# Fitting an antibody to a phage baseplate protein

A binder gains by burying greasy side chains, but it pays for every polar group it strips of water and leaves unpaired. This site, on a phage baseplate protein from Spartinivicinus ruber, poses both problems at once: its helical and strand surfaces mix leucines and a tyrosine with glutamines, threonines and charged residues.

Target sequence: MTMQGVDRTTGKTLSGLTQLKSRLQQVLSTPIGARIKRRAFGSRVPDLLGRNVSPEAALKAQVYTLEALINPANGVLDFQCQVCRVTVNSDHTGFAIYLQGLWQDQLITLEFAL

Starting antibody Fv: VH: EVQLVESGGGLVQPGGSLRLSCAASGFTVSSSEMHWVRQAPGKGLEWVGWIRPSGGKTDYADSVKGRFTISADTSKNTAYLQMNSLRAEDTAVYYCARIGIYFDYWGQGTLVTVSS VL: DIQMTQSPSSLSASVGDRVTITCRASQDIGKVLAWYQQKPGKAPKLLIYSADKLQSGVPSRFSGSGSGTDFTLTISSLQPEDFATYYCQQMLLAPFTFGQGTKVEIK

Backbone model:
């Protein structure tokens, strides 16, 4: 049995990271204009979802994800994206979105399914 | 074709210094994050640190913080690892690696031996 | 830091066997985990990313599963060229730590 220590700083960071991932999930999955009181909130990524999503759509989804990350209405400017990659799911109905960047001066990776 | 070529490894005495180079081709280091990973002989992989050249941001594993410095020269498309105050436990093959999503490209490694 | 623990440290198996290697994270990392193959004298090669997605050019006999803290790499029918050491790695939060490795030996 391998003994592992628990770092208190790591635990607090992971809790805050879970909250960040939740905020980003809502941004990426919410079409712009869908929230009556926050009409600028969201992304254009949902516009690309459907049957037989193509690799070309994944490139557009990459652009739309970056667009959403810099939109102040989304409240996610605390994440400084450095790498954004989007691939098509194996069933071609949606995307896997991979973000790597800085949050609170720490390099992190976030992954989303849409 | 993406390639990473490390150089600069060799034998050095404890307390000494050595600078490693990671020459990149097939992509620009200014548009990427460059990482160093090391492997002591017969041991596993240990992440050493990273640089984002386009912002000068760096971070390091605790085991090397304060002794190692990562830098980049975007005009030469090269990342560097400056190692100071070397210890016997720094003996390892040093790899540079690029993150696409995960570490999808690695150099061949360069051996650093710290011994009297 | 997030510690990664692999099991077993080594194993021997015959060609055609199903091989399973496990990896446990000290904290919930979701699916932000990679598997690498390393042959002697060579750099590691990415096999599996995001816990269960196969990297381009990797044979389909390799698969990954798991989420949270417990992860598995499976080789469905071991081939002679699969003799190597395998590492898991978490990429959720720097420092991006590796498991200690599992050496797979072919009988």
């Amino acid at each position: 049995m391998t003994m592992q220590g628990v770092d208190r700083t790591t635990g607090k960071t992971l809790s805050g990271l879970t909250q960040l991932k939740s905020r980003l999930q809502q941004v990426l999955s919410t079409p712009i204009g869908a929230r009556i009181k926050r009409r600028a909130f969201g992304s254009r990524v949902p516009d690309l979802l459907g049957r037989n999503v193509s690799p070309e759509a994944a490139l557009k989804a990459q652009v739309y994800t970056l667009e959403a990350l810099i939109n102040p209405a989304n409240g996610v400017l605390d994440f400084q994206c450095q790498v954004c990659r989007v691939t098509v799911n194996s069933d071609h109905t949606g995307f896997a979105i991979y973000l790597q960047g800085l949050w609170q001066d720490q390099l992190i990776t976030l992954e989303f399914a849409l | 074709e993406v390639q990473l070529v490390e150089s600069g490894g060799g034998l050095v005495q404890p307390g000494g210094s050595l600078r490693l180079s990671c020459a990149a081709s097939g992509f620009t280091v200014s548009s990427s994050e460059m990482h160093w990973v090391r492997q002591a002989p017969g041991k596993g992989l240990e992440w050493v640190g990273w640089i984002r050249p386009s912002g000068g941001k760096t971070d390091y594993a605790d085991s090397v913080k304060g002794r190692f410095t990562i830098s980049a020269d975007t005009s030469k498309n090269t990342a560097y690892l400056q190692m100071n105050s070397l210890r016997a436990e720094d003996t390892a093959v040093y790899y540079c690696a690029r993150i696409g999503i995960y570490f999808d490209y690695w150099g061949q490694g360069t051996l650093v031996t710290v011994s009297s | 830091d997030i510690q990664m623990t692999q099991s077993p440290s080594s194993l021997s198996a015959s060609v055609g066997d199903r091989v399973t290697i496990t990896c446990r994270a000290s904290q919930d990392i979701g699916k932000v985990l990679a598997w690498y193959q390393q042959k002697p004298g060579k750099a590691p090669k990415l096999l599996i990313y995001s816990a269960d997605k196969l990297q381009s050019g990797v044979p389909s006999r390799f698969s990954g599963s798991g989420s949270g803290t417990d992860f598995t790499l499976t080789i469905s029918s071991l081939q002679p060229e699969d003799f190597a050491t395998y590492y898991c790695q978490q990429m959720l939060l720097a420092p991006f730590t590796f498991g200690q490795g599992t050496k797979v030996e072919i009988k």

Nothing here is measured; every structure and outcome comes from a computational model. Numbering is sequential along each chain. Binder residues are marked heavy or light, and all others belong to the target. Each variant is made from the best design so far and compared with it.

## Variant 1

Problem: What happens with aspartate in place of heavy Ile101 and lysine in place of light Leu92?

Solution: Predicted affinity is far lower. Heavy Ile101, in CDR-H3, lies against target Arg85 and Tyr98, while light Leu92, in CDR-L3, meets Leu14 and Leu17 and shares a backbone hydrogen bond with Thr109. Charging both hydrophobic positions may be too costly, but the model cannot place the variant reliably.

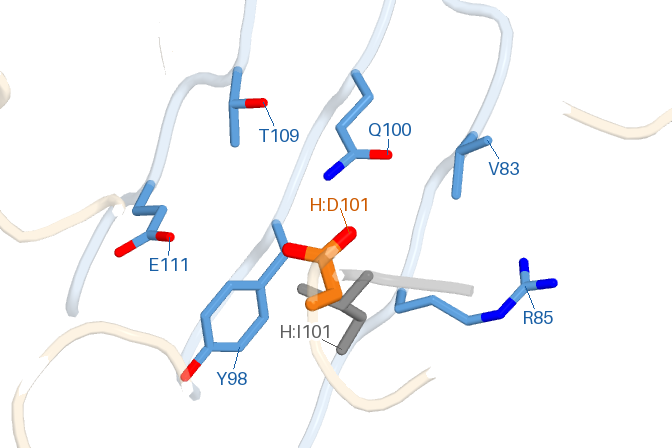
Aspartate in place of heavy Ile101, overlaid on the earlier pose near Arg85 and Tyr98, with the old side chain gray, the new orange and target residues blue. In every panel, a dashed line is a polar contact in that particular model; the description keeps to bonds found in a majority of the models.

## Variant 2

Problem: How does the design fare with tyrosine in place of heavy Arg52, lysine in place of light Ser50 and tyrosine in place of light Phe96?

Solution: It is predicted to bind much worse. The original residues contact, in order, target Gln82 and Leu102, Tyr98 and Glu111, and Leu107. No dependable pose emerges, so the cause cannot be traced to one edit.

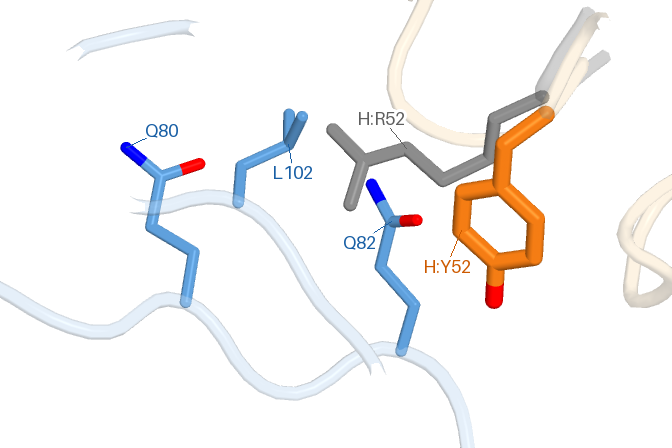
Tyrosine in place of heavy Arg52, overlaid on the earlier pose beside Gln82 and Leu102.

## Variant 3

Problem: What follows from leucine in place of light Val32 and phenylalanine in place of light Leu93?

Solution: Predicted affinity is about the same. Light Leu32 keeps the valine's contacts with target Thr109 and Glu111. Light Phe93 retains Thr13 and Gln106 and also reaches Leu17 and Ile108, but contacts with Asp7 and Tyr98 disappear elsewhere. Gains and losses may cancel, and the starting design stays.

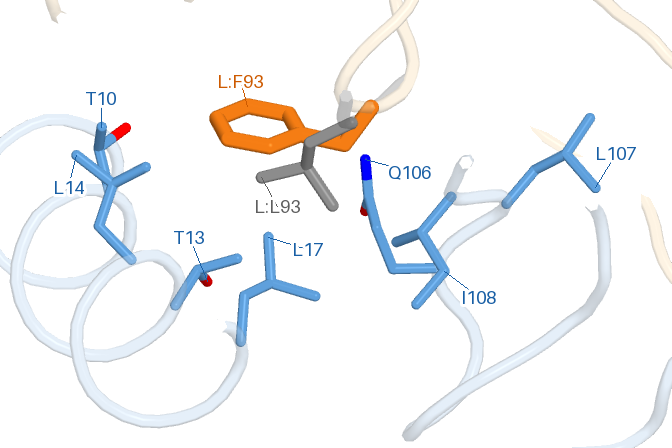
Phenylalanine in place of light Leu93, among Thr13, Leu17, Gln106 and Ile108.

## Variant 4

Problem: What is the effect of proline in place of heavy Ile99, alanine in place of light Val32 and phenylalanine in place of light Leu92?

Solution: The predicted effect is strongly negative. Heavy Ile99 only grazes target Gln100, whereas the light residues rest on Thr109, Glu111, Leu14 and Leu17. Proline could distort CDR-H3, or the ring could crowd the helical leucines, but the pose is too uncertain to tell.

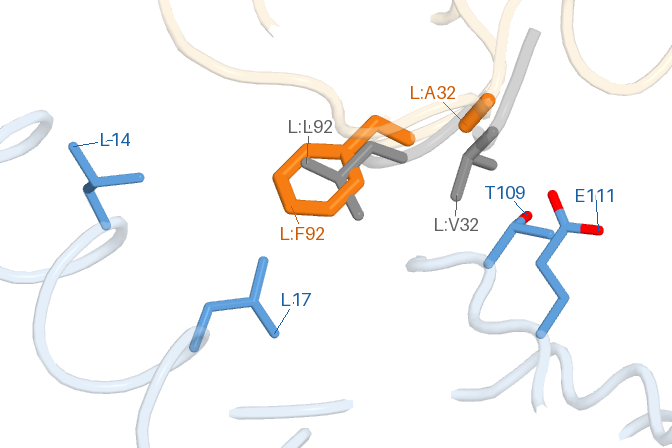
Phenylalanine in place of light Leu92 and alanine in place of light Val32, with Leu14, Leu17, Thr109 and Glu111.

## Variant 5

Problem: What comes of tyrosine in place of heavy Arg52 and threonine in place of both heavy Ile101 and heavy Tyr102?

Solution: These edits are predicted to impair binding severely, and no trustworthy pose results. Threonine offers less hydrophobic surface to target Tyr98 and is probably too short to inherit the hydrogen bond from heavy Tyr102 to Glu111. Heavy Tyr52 may also contribute.

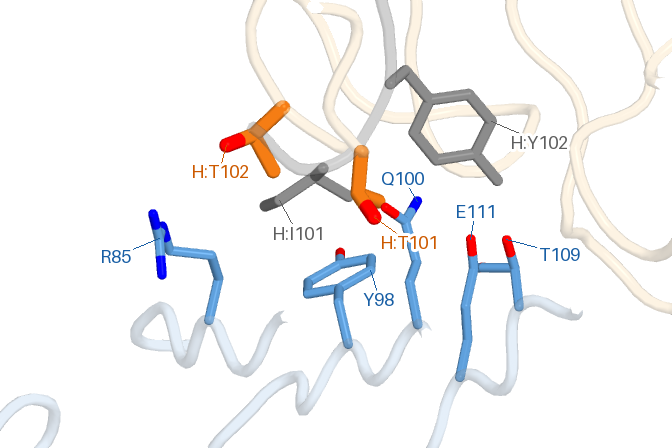
Threonines in place of heavy Ile101 and Tyr102, overlaid on the earlier pose near Arg85, Tyr98 and Glu111.

## Variant 6

Problem: What does leucine in place of light Phe96 do?

Solution: Predicted affinity is much lower. The phenylalanine presses against target Leu107, which leucine hardly reaches. The binder shifts, and light Ser50 loses Tyr98. This single edit suggests that hydrophobicity is not enough here: the side chain also needs the ring's size or shape.

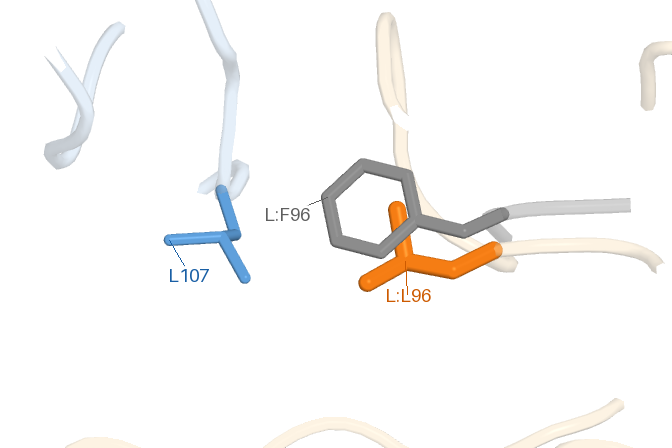
Leucine in place of light Phe96, opposite Leu107.

## Variant 7

Problem: What results from phenylalanine in place of heavy Tyr102, threonine in place of light Val32 and alanine in place of light Leu93?

Solution: The variant is predicted to bind far worse. It removes the hydroxyl that bonds to target Glu111, adds polarity beside Thr109 and trims the side chain meeting Thr13 and Gln106. Without a credible pose, these costs cannot be separated.

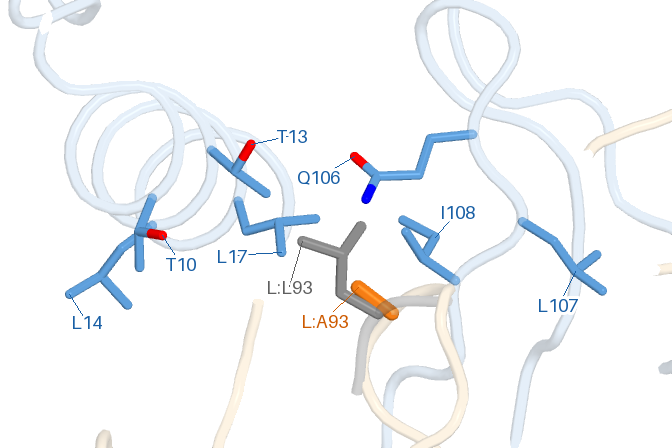
Alanine in place of light Leu93, near Thr13 and Gln106.

## Variant 8

Problem: How does the design respond to glycine in place of light Ala94?

Solution: The predicted effect is roughly neutral. The backbone hydrogen bond to target Leu107 needs no side chain and survives, although light Ser50 lets go of Tyr98. The starting design remains the best design so far.

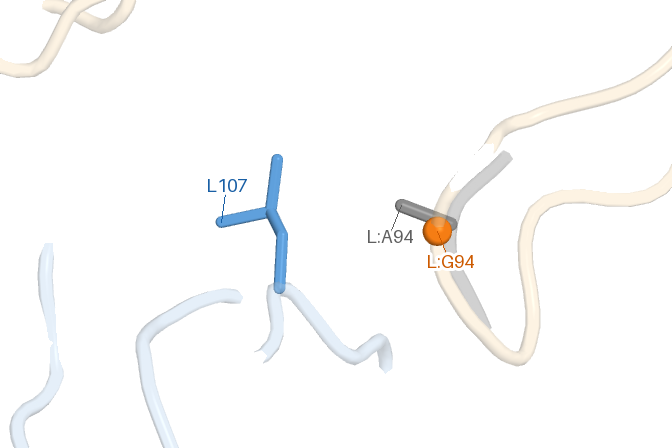
Glycine in place of light Ala94, beside Leu107.

## Variant 9

Problem: What happens with lysine in place of heavy Arg52, proline in place of light Val32 and threonine in place of light Ala94?

Solution: Predicted affinity is higher, and all three edits carry forward. Light Thr94 keeps the backbone bond to target Leu107, nestles against that leucine and adds a backbone bond to Gln106. Heavy Lys52 retains Gln82 but loses Leu102, light Pro32 only skims Thr109 and Glu111, and some contact with Tyr98 goes. A closer fit along the strand is a plausible explanation, though no edit is isolated.

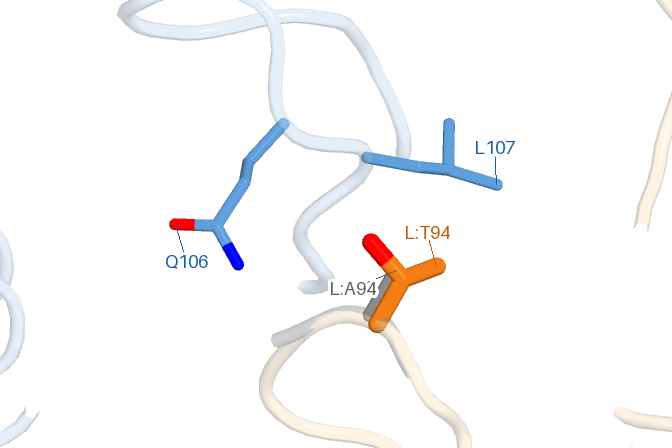
Threonine in place of light Ala94, with Gln106 and Leu107.

## Variant 10

Problem: What is the effect of arginine in place of light Leu92?

Solution: It is predicted to impair binding greatly, and the model settles on no reliable pose. The leucine covers target Leu14 and Leu17. In this version of the interface, a long, charged side chain may give up that fit without finding a partner.

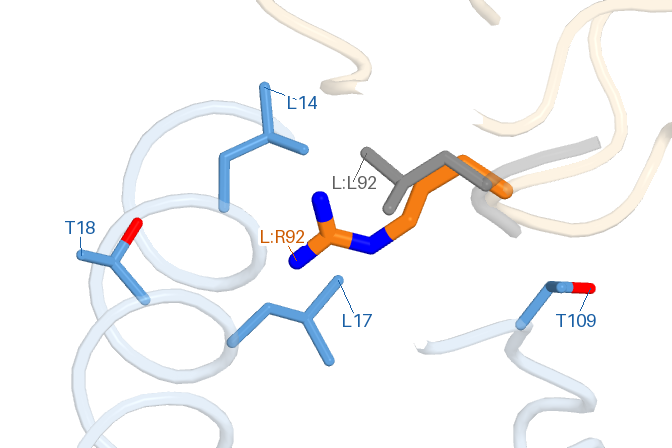
Arginine in place of light Leu92, overlaid on the earlier pose near Leu14, Leu17 and Thr109.

## Variant 11

Problem: What does glutamine in place of heavy Glu33 do?

Solution: The edit is predicted to improve binding and is kept. Both side chains touch target Leu107, but glutamine also hydrogen bonds to Gln82 and Gln100. An amide can donate as well as accept, and is cheaper to bury than a carboxylate, which probably suits this uncharged patch.

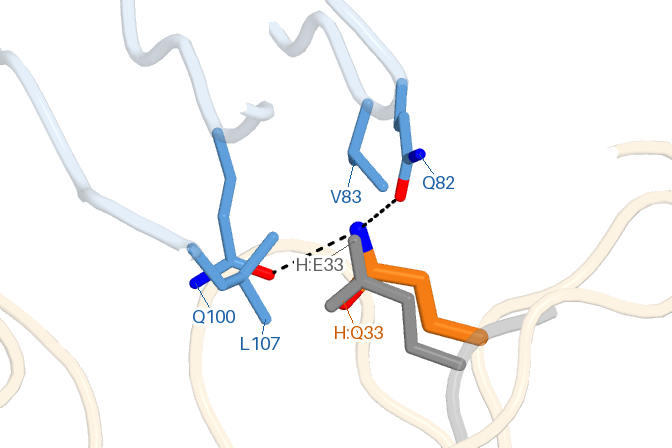
Glutamine in place of heavy Glu33, with Gln82, Gln100 and Leu107.

## Variant 12

Problem: What follows from leucine in place of heavy Ile99, aspartate in place of light Ser50 and valine in place of light Phe96?

Solution: The predicted effect is heavily negative. Heavy Leu99 stays at the fringe of the interface. Light Asp50 bonds to target Tyr98 instead of Glu111, which also loses its bond from heavy Tyr102. Light Val96 no longer holds Leu107, echoing variant 6, although an acid near Glu111 could share the blame.

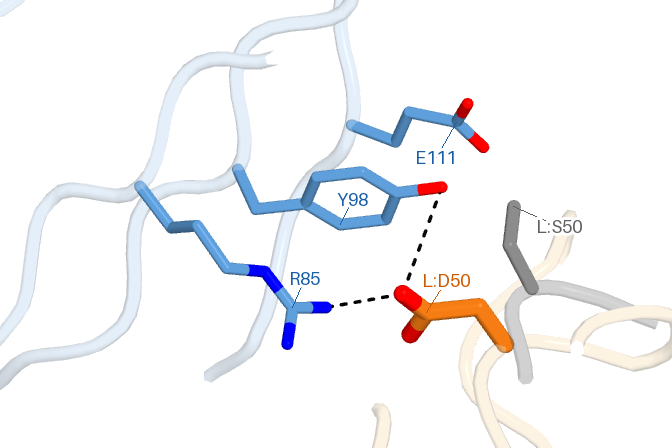
Aspartate in place of light Ser50, near Arg85, Tyr98 and Glu111.

## Variant 13

Problem: How does the design fare with lysine in place of heavy Gly100, asparagine in place of heavy Ile101 and tryptophan in place of light Phe96?

Solution: It is predicted to bind worse. Light Trp96 preserves the contact with target Leu107. Heavy Lys100, where glycine just brushed Val83, lies against the similarly charged Arg85. Heavy Asn101 trades the isoleucine's hydrophobic contacts with Val83 and Tyr98, and its backbone bond to Gln100, for a backbone bond to Tyr98. Either heavy edit could account for the decline.

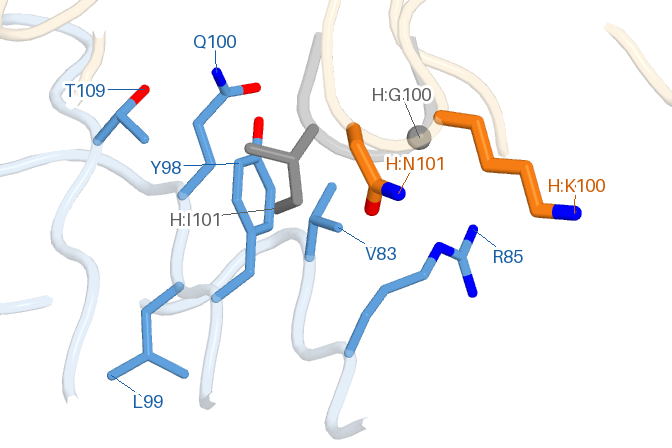
Asparagine in place of heavy Ile101 and lysine in place of heavy Gly100, near Val83, Arg85 and Tyr98.

## Variant 14

Problem: What comes of glycine in place of heavy Ile99, methionine in place of heavy Ile101 and arginine in place of light Leu92?

Solution: This variant is predicted to bind better and becomes the best design so far. Heavy Gly99 gives up only a marginal contact. Flexible heavy Met101 keeps target Val83 and Tyr98 and extends its packing to Leu99, Gln100 and Thr109. Light Arg92 retains Leu17 and the Thr109 backbone bond, and forms a salt bridge with Glu111 as heavy Tyr102 and light Ser50 release it.

The same arginine fares badly in variant 10, so its value appears to depend on context, here heavy Gln33 and the altered CDR-H3.

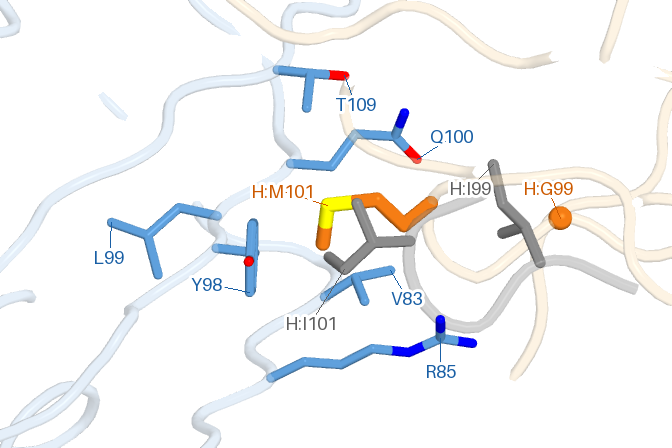
Methionine in place of heavy Ile101 and glycine in place of heavy Ile99, with Val83, Tyr98, Leu99, Gln100 and Thr109.

## Variant 15

Problem: What results from leucine in place of heavy Lys52, tyrosine in place of light Asp28 and tyrosine in place of light Lys53?

Solution: Predicted affinity is lower. Heavy Leu52 leaves target Gln82 for Leu102 and Leu107, and heavy Gln33 loses its Gln82 bond too. Light Tyr28, like the aspartate, makes only glancing contact, while light Tyr53 gains a hydrogen bond to Thr87. Abandoning Gln82 may outweigh the gains.

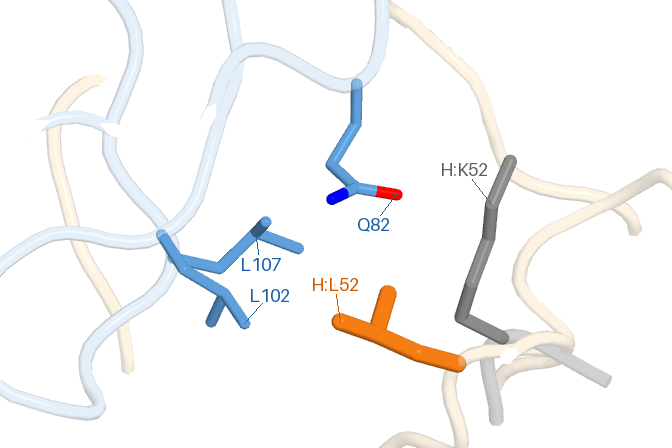
Leucine in place of heavy Lys52, among Gln82, Leu102 and Leu107.

## Variant 16

Problem: What happens with histidine in place of light Gln27 and tyrosine in place of light Lys53?

Solution: The predicted effect is positive, and both edits are kept. Light His27 stays against target Thr10 and Leu14 but drops the glutamine's contacts with Val6 and Gly11. Light Tyr53 bonds to Thr87 and leans on Tyr98, which the lysine scarcely reaches. Its ring and hydroxyl seem well matched to that pair, suggesting that the setback in variant 15 comes from the other edits.

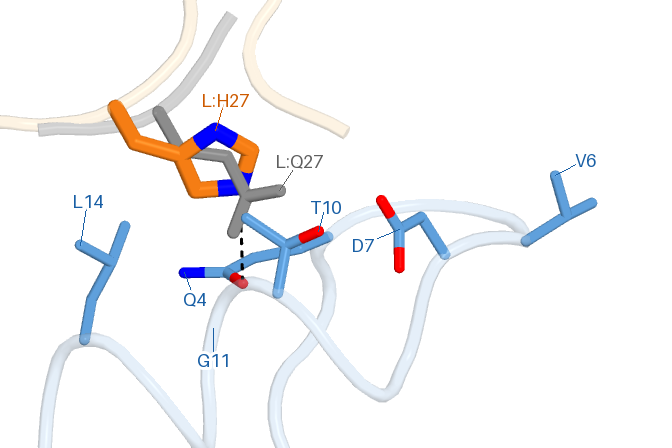
Histidine in place of light Gln27, near Thr10, Gly11 and Leu14.

## Variant 17

Problem: What is the effect of glycine in place of light Ser50, lysine in place of light Arg92 and glutamate in place of light Thr94?

Solution: Predicted affinity is far lower. The binder moves, and light Gly50 has no hold on target Tyr98. Light Lys92 loses Leu17, Thr109 and the Glu111 salt bridge, while light Glu94 loses the backbone bonds to Gln106 and Leu107. CDR-L3 appears to come off the strand, though the responsible edit is unclear.

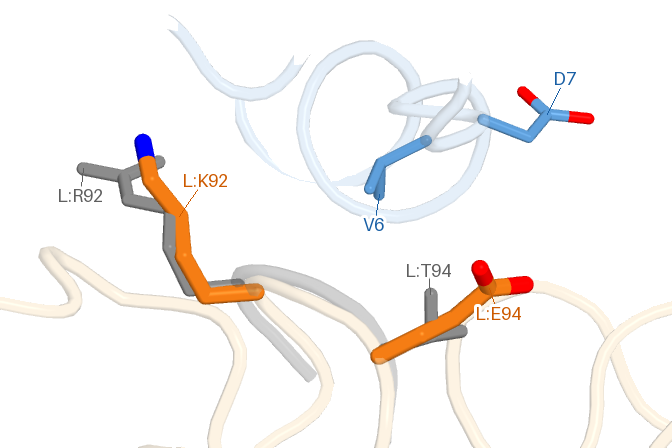
Lysine in place of light Arg92 and glutamate in place of light Thr94, with the old binder overlaid on the new pose near Val6 and Asp7.

## What this target wants

Variant 16 is the best overall, with a confidently modelled interface and much higher predicted affinity than the start. It carries heavy Gln33, Lys52, Gly99 and Met101, and light His27, Pro32, Tyr53, Arg92 and Thr94.

Final sequence: VH: EVQLVESGGGLVQPGGSLRLSCAASGFTVSSSQMHWVRQAPGKGLEWVGWIKPSGGKTDYADSVKGRFTISADTSKNTAYLQMNSLRAEDTAVYYCARGGMYFDYWGQGTLVTVSS VL: DIQMTQSPSSLSASVGDRVTITCRASHDIGKPLAWYQQKPGKAPKLLIYSADYLQSGVPSRFSGSGSGTDFTLTISSLQPEDFATYYCQQMRLTPFTFGQGTKVEIK

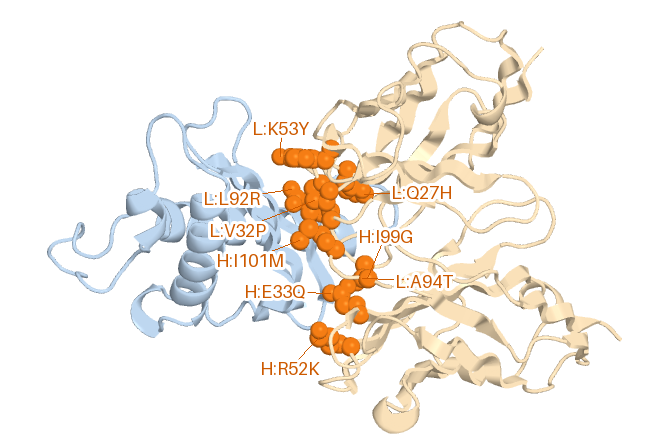
The final complex, with the target pale blue, the binder pale orange and side chains that differ from the start as orange spheres.

The predictions favor a CDR-L3 whose backbone, at light positions 91, 92 and 94, bonds along the target strand from Gln106 to Thr109. The clearest preferences, each from a single edit, are an aromatic ring at light 96 against Leu107 and a neutral amide at heavy 33 for Gln82 and Gln100.

With less certainty, since these edits come in groups, they favor a long hydrophobic side chain at heavy 101 over Val83 and Tyr98, tyrosine at light 53 for Thr87 and Tyr98, lysine at heavy 52 beside Gln82, and threonine at light 94. Arginine at light 92 is favored only in a setting where it pairs with Glu111.

The predictions argue against shrinking light 96 or returning an acid to heavy 33. Short polar residues at heavy 101, charges at light 50 or 94, and lysine at light 92 also call for caution, as they appear only in variants predicted to bind worse.